# Minibinder designs against a MerR family regulator

The target was a MerR family DNA-binding transcriptional regulator from Alphaproteobacteria: MNLVPAADRPDRPAGEPKATFTITELADEFAVTPRAIRFYEDKGLLAPQRHGLHRIYGRRDRARLMLILRGKRLGFTLAEVGEMLDLYDLGDGQSEQMRYALRKGQERLAMLERQRRDLDDAIAELREMTGSLERALRQREAGPG

The first template was this 67-residue minibinder: MSEEERAAKAISERIGADEQYVYNMVILYMKDDDEGLQALLNKLKFDFDAFKDIVEEVADEMDKEAQ

Computed backbone of the complex, before any changes:
Amino acid sequence: MNLVPAADRPDRPAGEPKATFTITELADEFAVTPRAIRFYEDKGLLAPQRHGLHRIYGRRDRARLMLILRGKRLGFTLAEVGEMLDLYDLGDGQSEQMRYALRKGQERLAMLERQRRDLDDAIAELREMTGSLERALRQREAGPG
Amino acid sequence: MSEEERAAKAISERIGADEQYVYNMVILYMKDDDEGLQALLNKLKFDFDAFKDIVEEVADEMDKEAQ
């Protein structure tokens, strides 16, 4: 018994994470519709393999979908998301593309911070107005003393 | 029965269309011939995205049956 069985090698997870996904599996995982995923494929943002009746998405396409949905949530345009996906594929290969992504991120952050301040102001104003109305209504319904 | 024939049977039952007609649509779908597929679906007055949804669901069902 001189051969080392696979059980004696460095530990690995009991099973590998899922390496391939159907469109419905991805749609379920990310709570989107298959139509949304087909739309991103049509825009060249995802590139599944064809296998019989299925479009088979790999881990790369799953990572790209995650980034698309993150970018959408943060308010980036699809064109901006596409540029950021290109940077992801290249790794750290293009400093100019990374500077682009940083600049767009900073611009979006500043916009969101301004929106937060505006929203906070609107909420405060509405709280004052409704509080004043509520007090006035209680005085009228309680009647003059 | 081939994968295409099984899919055509299941899809034809779902959409209420002739099985041979659906088989031809499945073949075009598998070849990524969207223009040809759209032409056949237009004659049925059936939505393109709805058909793709059905094919994907049937493909998933067929995978589960094979296990």

All structures and effects described here are computed by a structural model; they are plausible, but none has been verified by measurement.

## Helix 1 and helix 4

The first design combined Glu3Phe on helix 1 with Asp49Trp and Asp60Ile on helix 4. In the template, Glu3 lay against the target's Leu53. Asp49 rested on the target's Arg35 and paired with Arg38 through both a salt bridge and a backbone hydrogen bond, while Asp60 hydrogen-bonded to Thr24. Under Glu3Phe, Asp49Trp and Asp60Ile, predicted affinity for the target went down by a large margin, and the template stayed as it was. The model found no trustworthy placement for this binder, so there were no new contacts to read. Losing two acids that met polar or positively charged target residues may have contributed, but the three swaps were not separated.

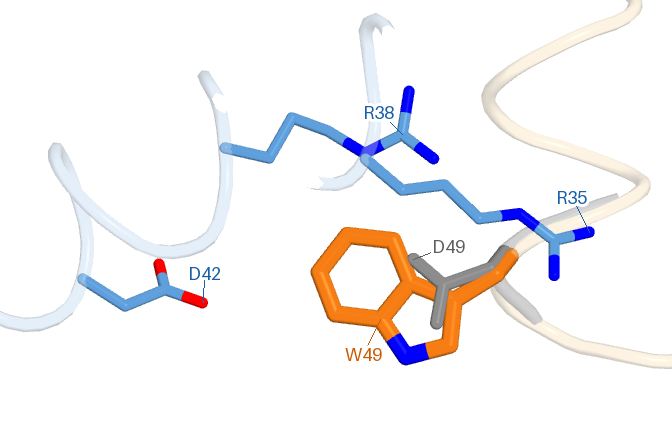
Asp49Trp laid onto the earlier design's pose, with the old side chain in gray, the new one in orange and the target's Arg35, Arg38 and Asp42 in blue. In every panel, a dashed line is a polar contact in that particular model; only those that persist from model to model count as bonds in the text.

The next design carried one swap, Asp63His, near the end of helix 4. Asp63 had hydrogen-bonded to the target's His54. Within the binder, the Asp63His change was predicted to decrease affinity for the target, and the template was kept. His63 only grazed His54. Nearby, binder Ala59 also lost its contact with His54, and Asp32 no longer rested on the target's Arg50, although Tyr29 gained a hydrogen bond to Arg55. The likeliest reason is the lost hydrogen bond to His54.

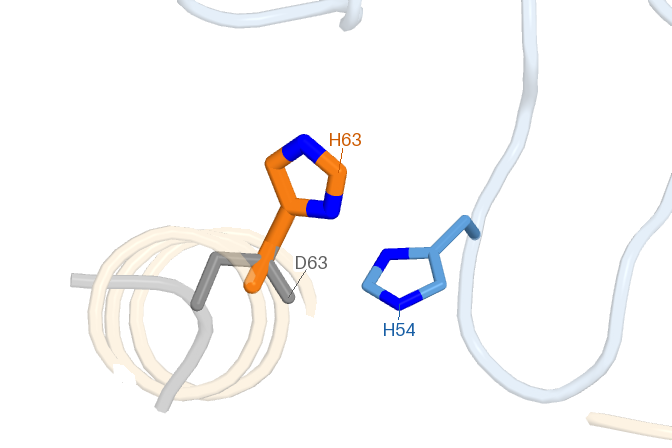
Asp63His beside the target's His54.

Asp49Asn followed, again on the starting template, where Asp49 rested on the target's Arg35 and held Arg38 by a salt bridge and a backbone hydrogen bond. With Asp49Asn introduced, the predicted affinity of the binder for the target held steady, and the swap was not carried forward. Asn49 kept the packing and the backbone bond, and a side-chain hydrogen bond to Arg38 replaced the salt bridge. Asn is close to Asp in size and still polar, which probably explains the small effect.

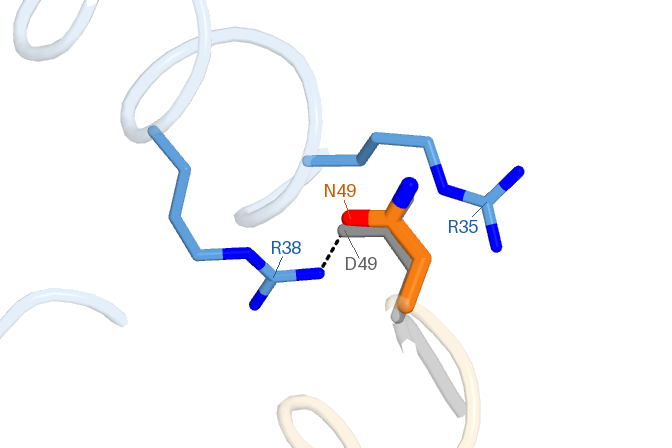
Asp49Asn beside the target's Arg35 and Arg38.

## Helix 4 and the target's arginines

Lys52Asn changed a helix 4 residue that lay against the target's Arg38. Note re Lys52Asn: it was predicted to improve affinity for the target, and it was carried forward into a new template. Asn52 still rested on Arg38 and added a hydrogen bond to Arg55. Elsewhere, Tyr29 also bonded to Arg55, and Asp34 formed a salt bridge with Arg50, while Asp32 gave up its salt bridge with Arg55 and came near the target's Glu41, a like charge. Removing a positive charge from beside the target's arginines probably helped.

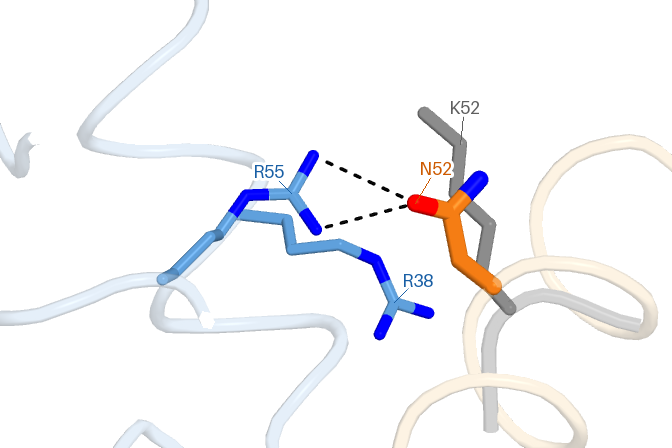
Lys52Asn beside the target's Arg38 and Arg55.

On this template, Ala59Leu enlarged a small helix 4 residue that sat against the target's Leu53 and His54. Under Ala59Leu, predicted affinity for the target went down sharply, and the template did not change. The model could not settle on a pose, so the new contacts are unknown. One likely reason is size: the place filled by Ala59 may have no room for Leu.

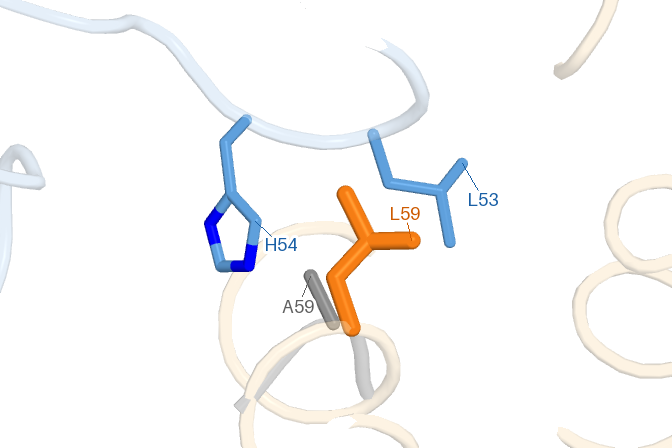
Ala59Leu laid onto the earlier design's pose, beside the target's Leu53 and His54.

The following design paired Asn52Ala with Asp60Glu, both on helix 4. Asn52 rested on the target's Arg38 and hydrogen-bonded to Arg55; Asp60 hydrogen-bonded to Thr24. Within the binder, the Asn52Ala and Asp60Glu changes together were predicted to decrease affinity for the target, so neither was kept. Ala52 still touched Arg38 but lost the bond to Arg55. Glu60 kept its bond to Thr24 and packed there too. Tyr29 lost its contacts with Leu53, and Asp34 its salt bridge with Arg50, while Asp49 gained one with Arg35. The missing polar group at position 52 is a plausible cause, though the pair was not split.

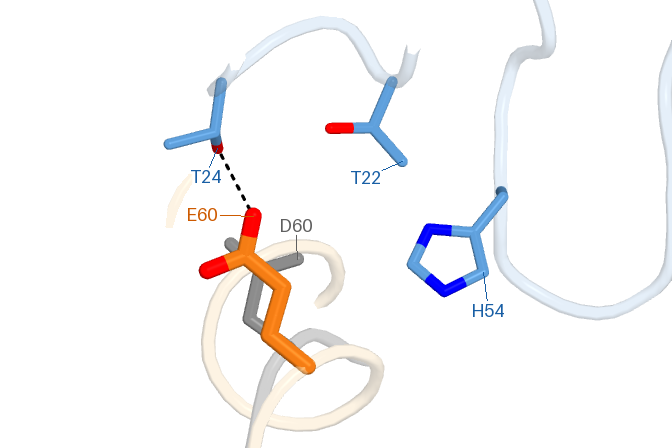
Asp60Glu beside the target's Thr22, Thr24 and His54.

## The loop after helix 2, helix 3 and helix 4

Three swaps came together next: Asp32Gly in the loop, Asn42Asp on helix 3 and Val55Leu on helix 4. Asp32 formed a salt bridge with the target's Arg50 but also sat near Glu41. Asn42 had no steady target contact, and Val55 lay against Leu53. With Asp32Gly, Asn42Asp and Val55Leu introduced, the predicted affinity of the binder for the target rose, and all three were carried forward. Gly32 merely brushed Arg50, Asp42 still had no steady contact, and Leu55 stayed on Leu53. Asp34 gained a salt bridge with Arg55, though it now sat near Glu41, and Tyr29 lost its bond to Arg55. The larger nonpolar Leu55 may suit Leu53 better, but the contacts do not show which swap mattered.

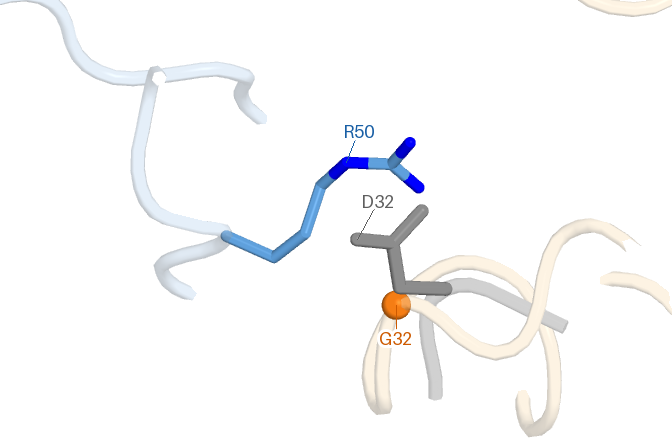
Asp32Gly beside the target's Arg50.

Leu55Val and Glu56Met then changed two neighbors on helix 4. Leu55 rested on the target's Leu53, while Glu56 lay against Ile23 and formed salt bridges with Arg38 and Arg55. Note re Leu55Val with Glu56Met: the pair was predicted to weaken affinity for the target greatly, and the template stood. No dependable pose emerged. Val55 had been present in earlier templates, so the loss of Glu56's negative charge near two arginines is the likelier problem, though it was never tested alone.

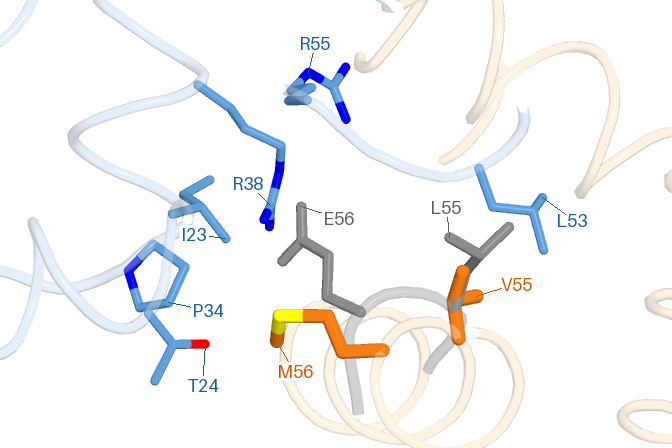
Leu55Val and Glu56Met among the target's Ile23, Thr24, Pro34, Arg38, Leu53 and Arg55.

Ala50Glu changed a helix 4 residue that made only slight contact with the target's Arg35. Under Ala50Glu, predicted affinity for the target held steady, and the swap was left out of the template. Glu50 touched Arg35 just as lightly. The added negative charge apparently found no firm partner.

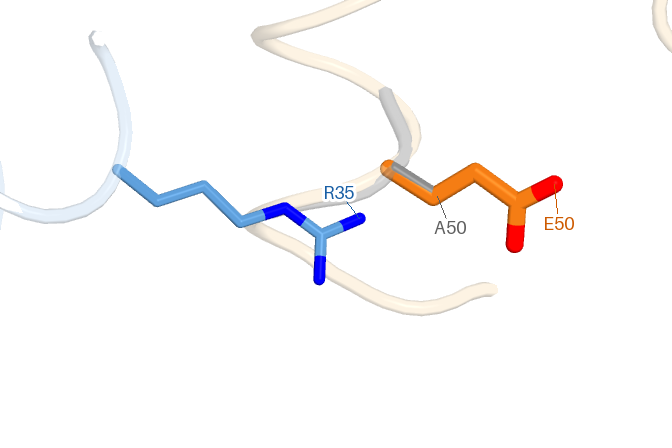
Ala50Glu beside the target's Arg35.

Asn52Ala returned, this time with Glu56Asp. Asn52 still rested on the target's Arg38 and bonded to Arg55, and Glu56 packed on Ile23 and paired with both arginines. Within the binder, the Asn52Ala and Glu56Asp changes together were predicted to decrease affinity for the target by a large margin, and neither was carried forward. Ala52 kept only its contact with Arg38. Asp56 kept the salt bridge with Arg38 but lost Arg55 and Ile23. Tyr29 moved from Leu53 and Arg50 toward Arg55. Asp's shorter side chain may reach too little here, but the swaps were not separated.

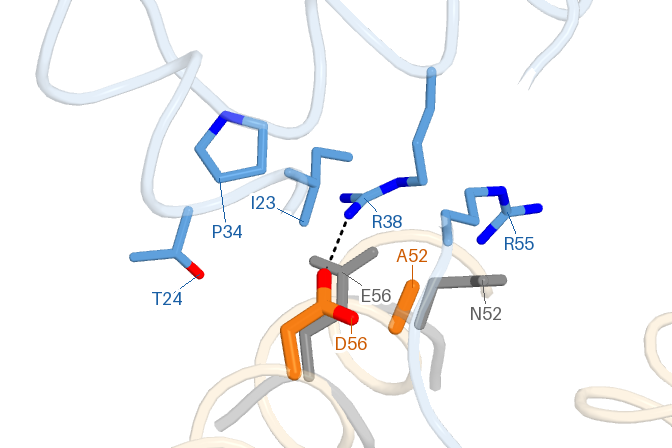
Asn52Ala and Glu56Asp among the target's Ile23, Thr24, Pro34, Arg38 and Arg55.

Asp53Glu and Asp63Lys came next, both on helix 4. Asp53 rested on the target's Arg35 and formed salt bridges with Arg35 and Arg38; Asp63 hydrogen-bonded to His54. With Asp53Glu and Asp63Lys introduced, the predicted affinity of the binder for the target fell steeply, and the template remained. The model gave no reliable pose. Glu53 kept its negative charge, whereas Lys63 reversed the charge beside His54, so the latter may have cost more; the pair leaves this open.

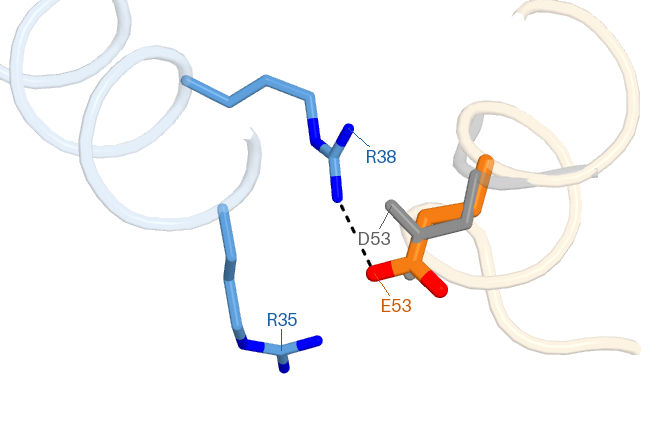
Asp53Glu beside the target's Arg35 and Arg38.

## Positions 52 and 53 of helix 4

Asn52Tyr and Asp53Tyr changed adjacent residues. Asn52 contacted the target's Arg38 and Arg55, and Asp53 paired with Arg35 and Arg38. Note re Asn52Tyr with Asp53Tyr: the pair was predicted to improve affinity for the target, and both entered the template. The binder's pose shifted. Tyr52 lay on Ile23, Pro34 and Arg38, with a hydrogen bond to Arg38; Tyr53 lay on Thr24, Asp28 and Pro34, with a hydrogen bond to Asp28. The backbones of Met30 and Gly32 gained hydrogen bonds to Arg50 and Arg38, and Asp34 packed on Arg38. Tyr29 left Arg50, and Met30 left Gly52. Two large aromatic side chains that can also hydrogen-bond probably suit this mixed surface.

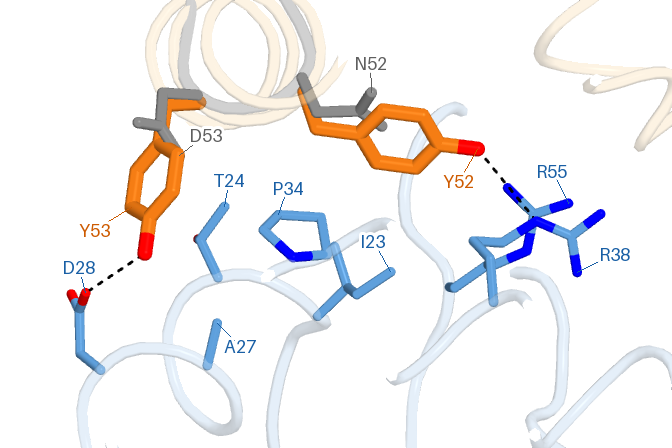
Asn52Tyr and Asp53Tyr, with the old binder laid onto the new pose, among the target's Ile23, Thr24, Ala27, Asp28, Pro34, Arg38 and Arg55.

Tyr53Thr, Met62Trp and Asp63Gln were then tried together on helix 4. Tyr53 held the contacts just described, Met62 rested on the target's Leu53, and Asp63 bonded to His54. Under Tyr53Thr, Met62Trp and Asp63Gln, predicted affinity for the target went down greatly, and the template was unchanged. Thr53 scarcely met Thr24, Trp62 still lay on Leu53, and Gln63 just brushed His54. Glu56 exchanged a bond to His54 for one to Thr22, while Glu3 and Leu55 gained packing on Gly52 and Leu53. The smaller Thr53 probably covered too little surface, but three swaps share the result.

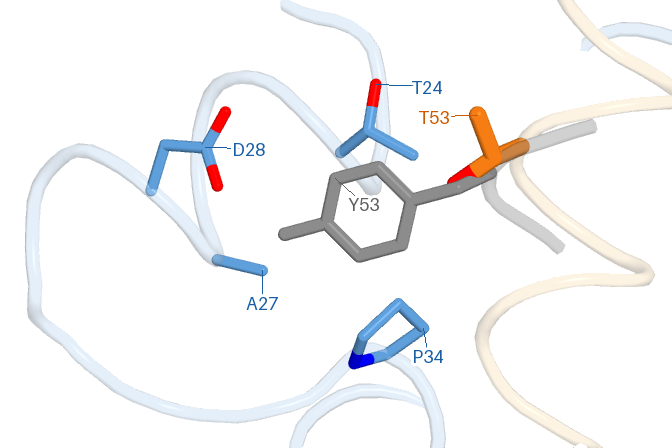
Tyr53Thr beside the target's Thr24, Ala27, Asp28 and Pro34.

Tyr53Asp isolated position 53, where Tyr53 packed on the target's Thr24, Asp28 and Pro34 and bonded to Asp28. Within the binder, the Tyr53Asp change alone was predicted to decrease affinity for the target by a large margin, and Tyr53 stayed. No convincing pose was found. Asp53 had served beside Asn52, but in this template it would lose the aromatic surface and could place a negative charge near the target's Asp28.

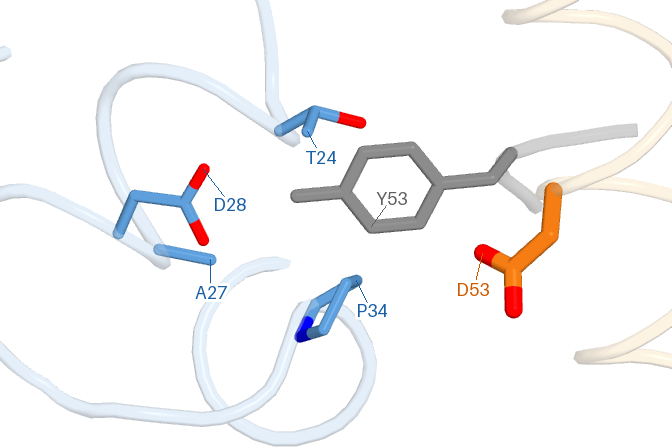
Tyr53Asp beside the target's Thr24, Ala27, Asp28 and Pro34.

Tyr52Leu tested the neighboring residue, which lay on the target's Ile23, Pro34 and Arg38 and bonded to Arg38. With Tyr52Leu introduced, the predicted affinity of the binder for the target held steady, and Tyr52 was retained. Leu52 rested on Pro34 alone. Tyr29 shifted its bonding from Leu53 to Arg55 and packed there. Leu's nonpolar bulk against Pro34, with the new Tyr29 contacts, may have offset the losses.

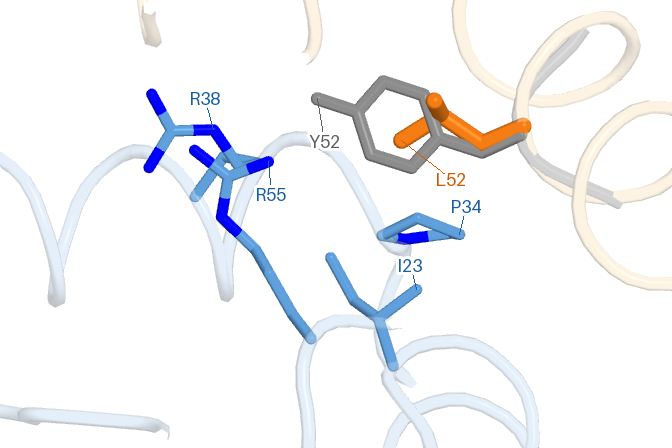
Tyr52Leu beside the target's Ile23, Pro34, Arg38 and Arg55.

## Helix 3 and the target's Arg38

Asp34Glu lengthened a helix 3 side chain that packed on the target's Arg38 and formed a salt bridge with it, despite lying near Asp42, a like charge. Note re Asp34Glu: it was predicted to weaken affinity for the target, and Asp34 was kept. Glu34 still touched Arg38 but lost the salt bridge; Glu3 gained packing on Gly52. The longer side chain probably fits this charge pairing less well.

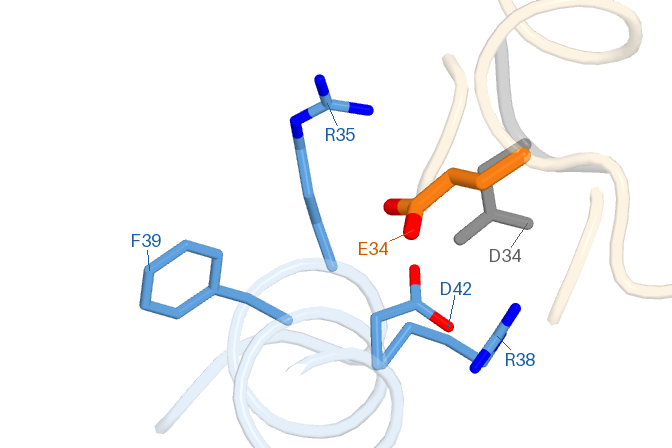
Asp34Glu beside the target's Arg35, Arg38, Phe39 and Asp42.

## The best design

The best design was the template holding Asp32Gly, Asn42Asp, Lys52Tyr, Asp53Tyr and Val55Leu relative to the start. Its predicted affinity was far better than the starting binder's, with a confidently modelled interface: MSEEERAAKAISERIGADEQYVYNMVILYMKGDDEGLQALLDKLKFDFDAFYYILEEVADEMDKEAQ

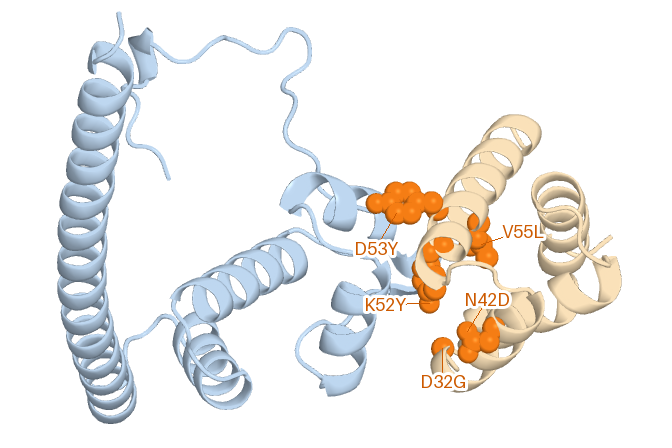
The whole final complex, with the target in pale blue, the binder in pale orange and the side chains that differ from the start as orange spheres.

## What this target wants from a binder

The predictions favor a helix 4 that carries most of the interface. At position 52 they favor a sizeable uncharged side chain: Tyr and Leu scored alike, and Asn was preferred to Lys. At position 53, once Tyr52 is present, they favor Tyr and strongly disfavor Asp. Position 59 should stay small, as Ala, against the target's Leu53 and His54.

Acids matter at chosen points. Asp63 is favored over His opposite the target's His54, and Asp34 over Glu opposite Arg38. Position 49 accepted Asp or Asn in the first template, and position 50 tolerated Ala or Glu. Keeping Glu56 looks prudent, but its replacements were tried only in pairs. The benefit of Gly32, Asp42 and Leu55 likewise belongs to the group.

The main things to avoid are a positive charge at position 52 beside the target's arginines, extra bulk at position 59, and the loss of Tyr53's aromatic surface.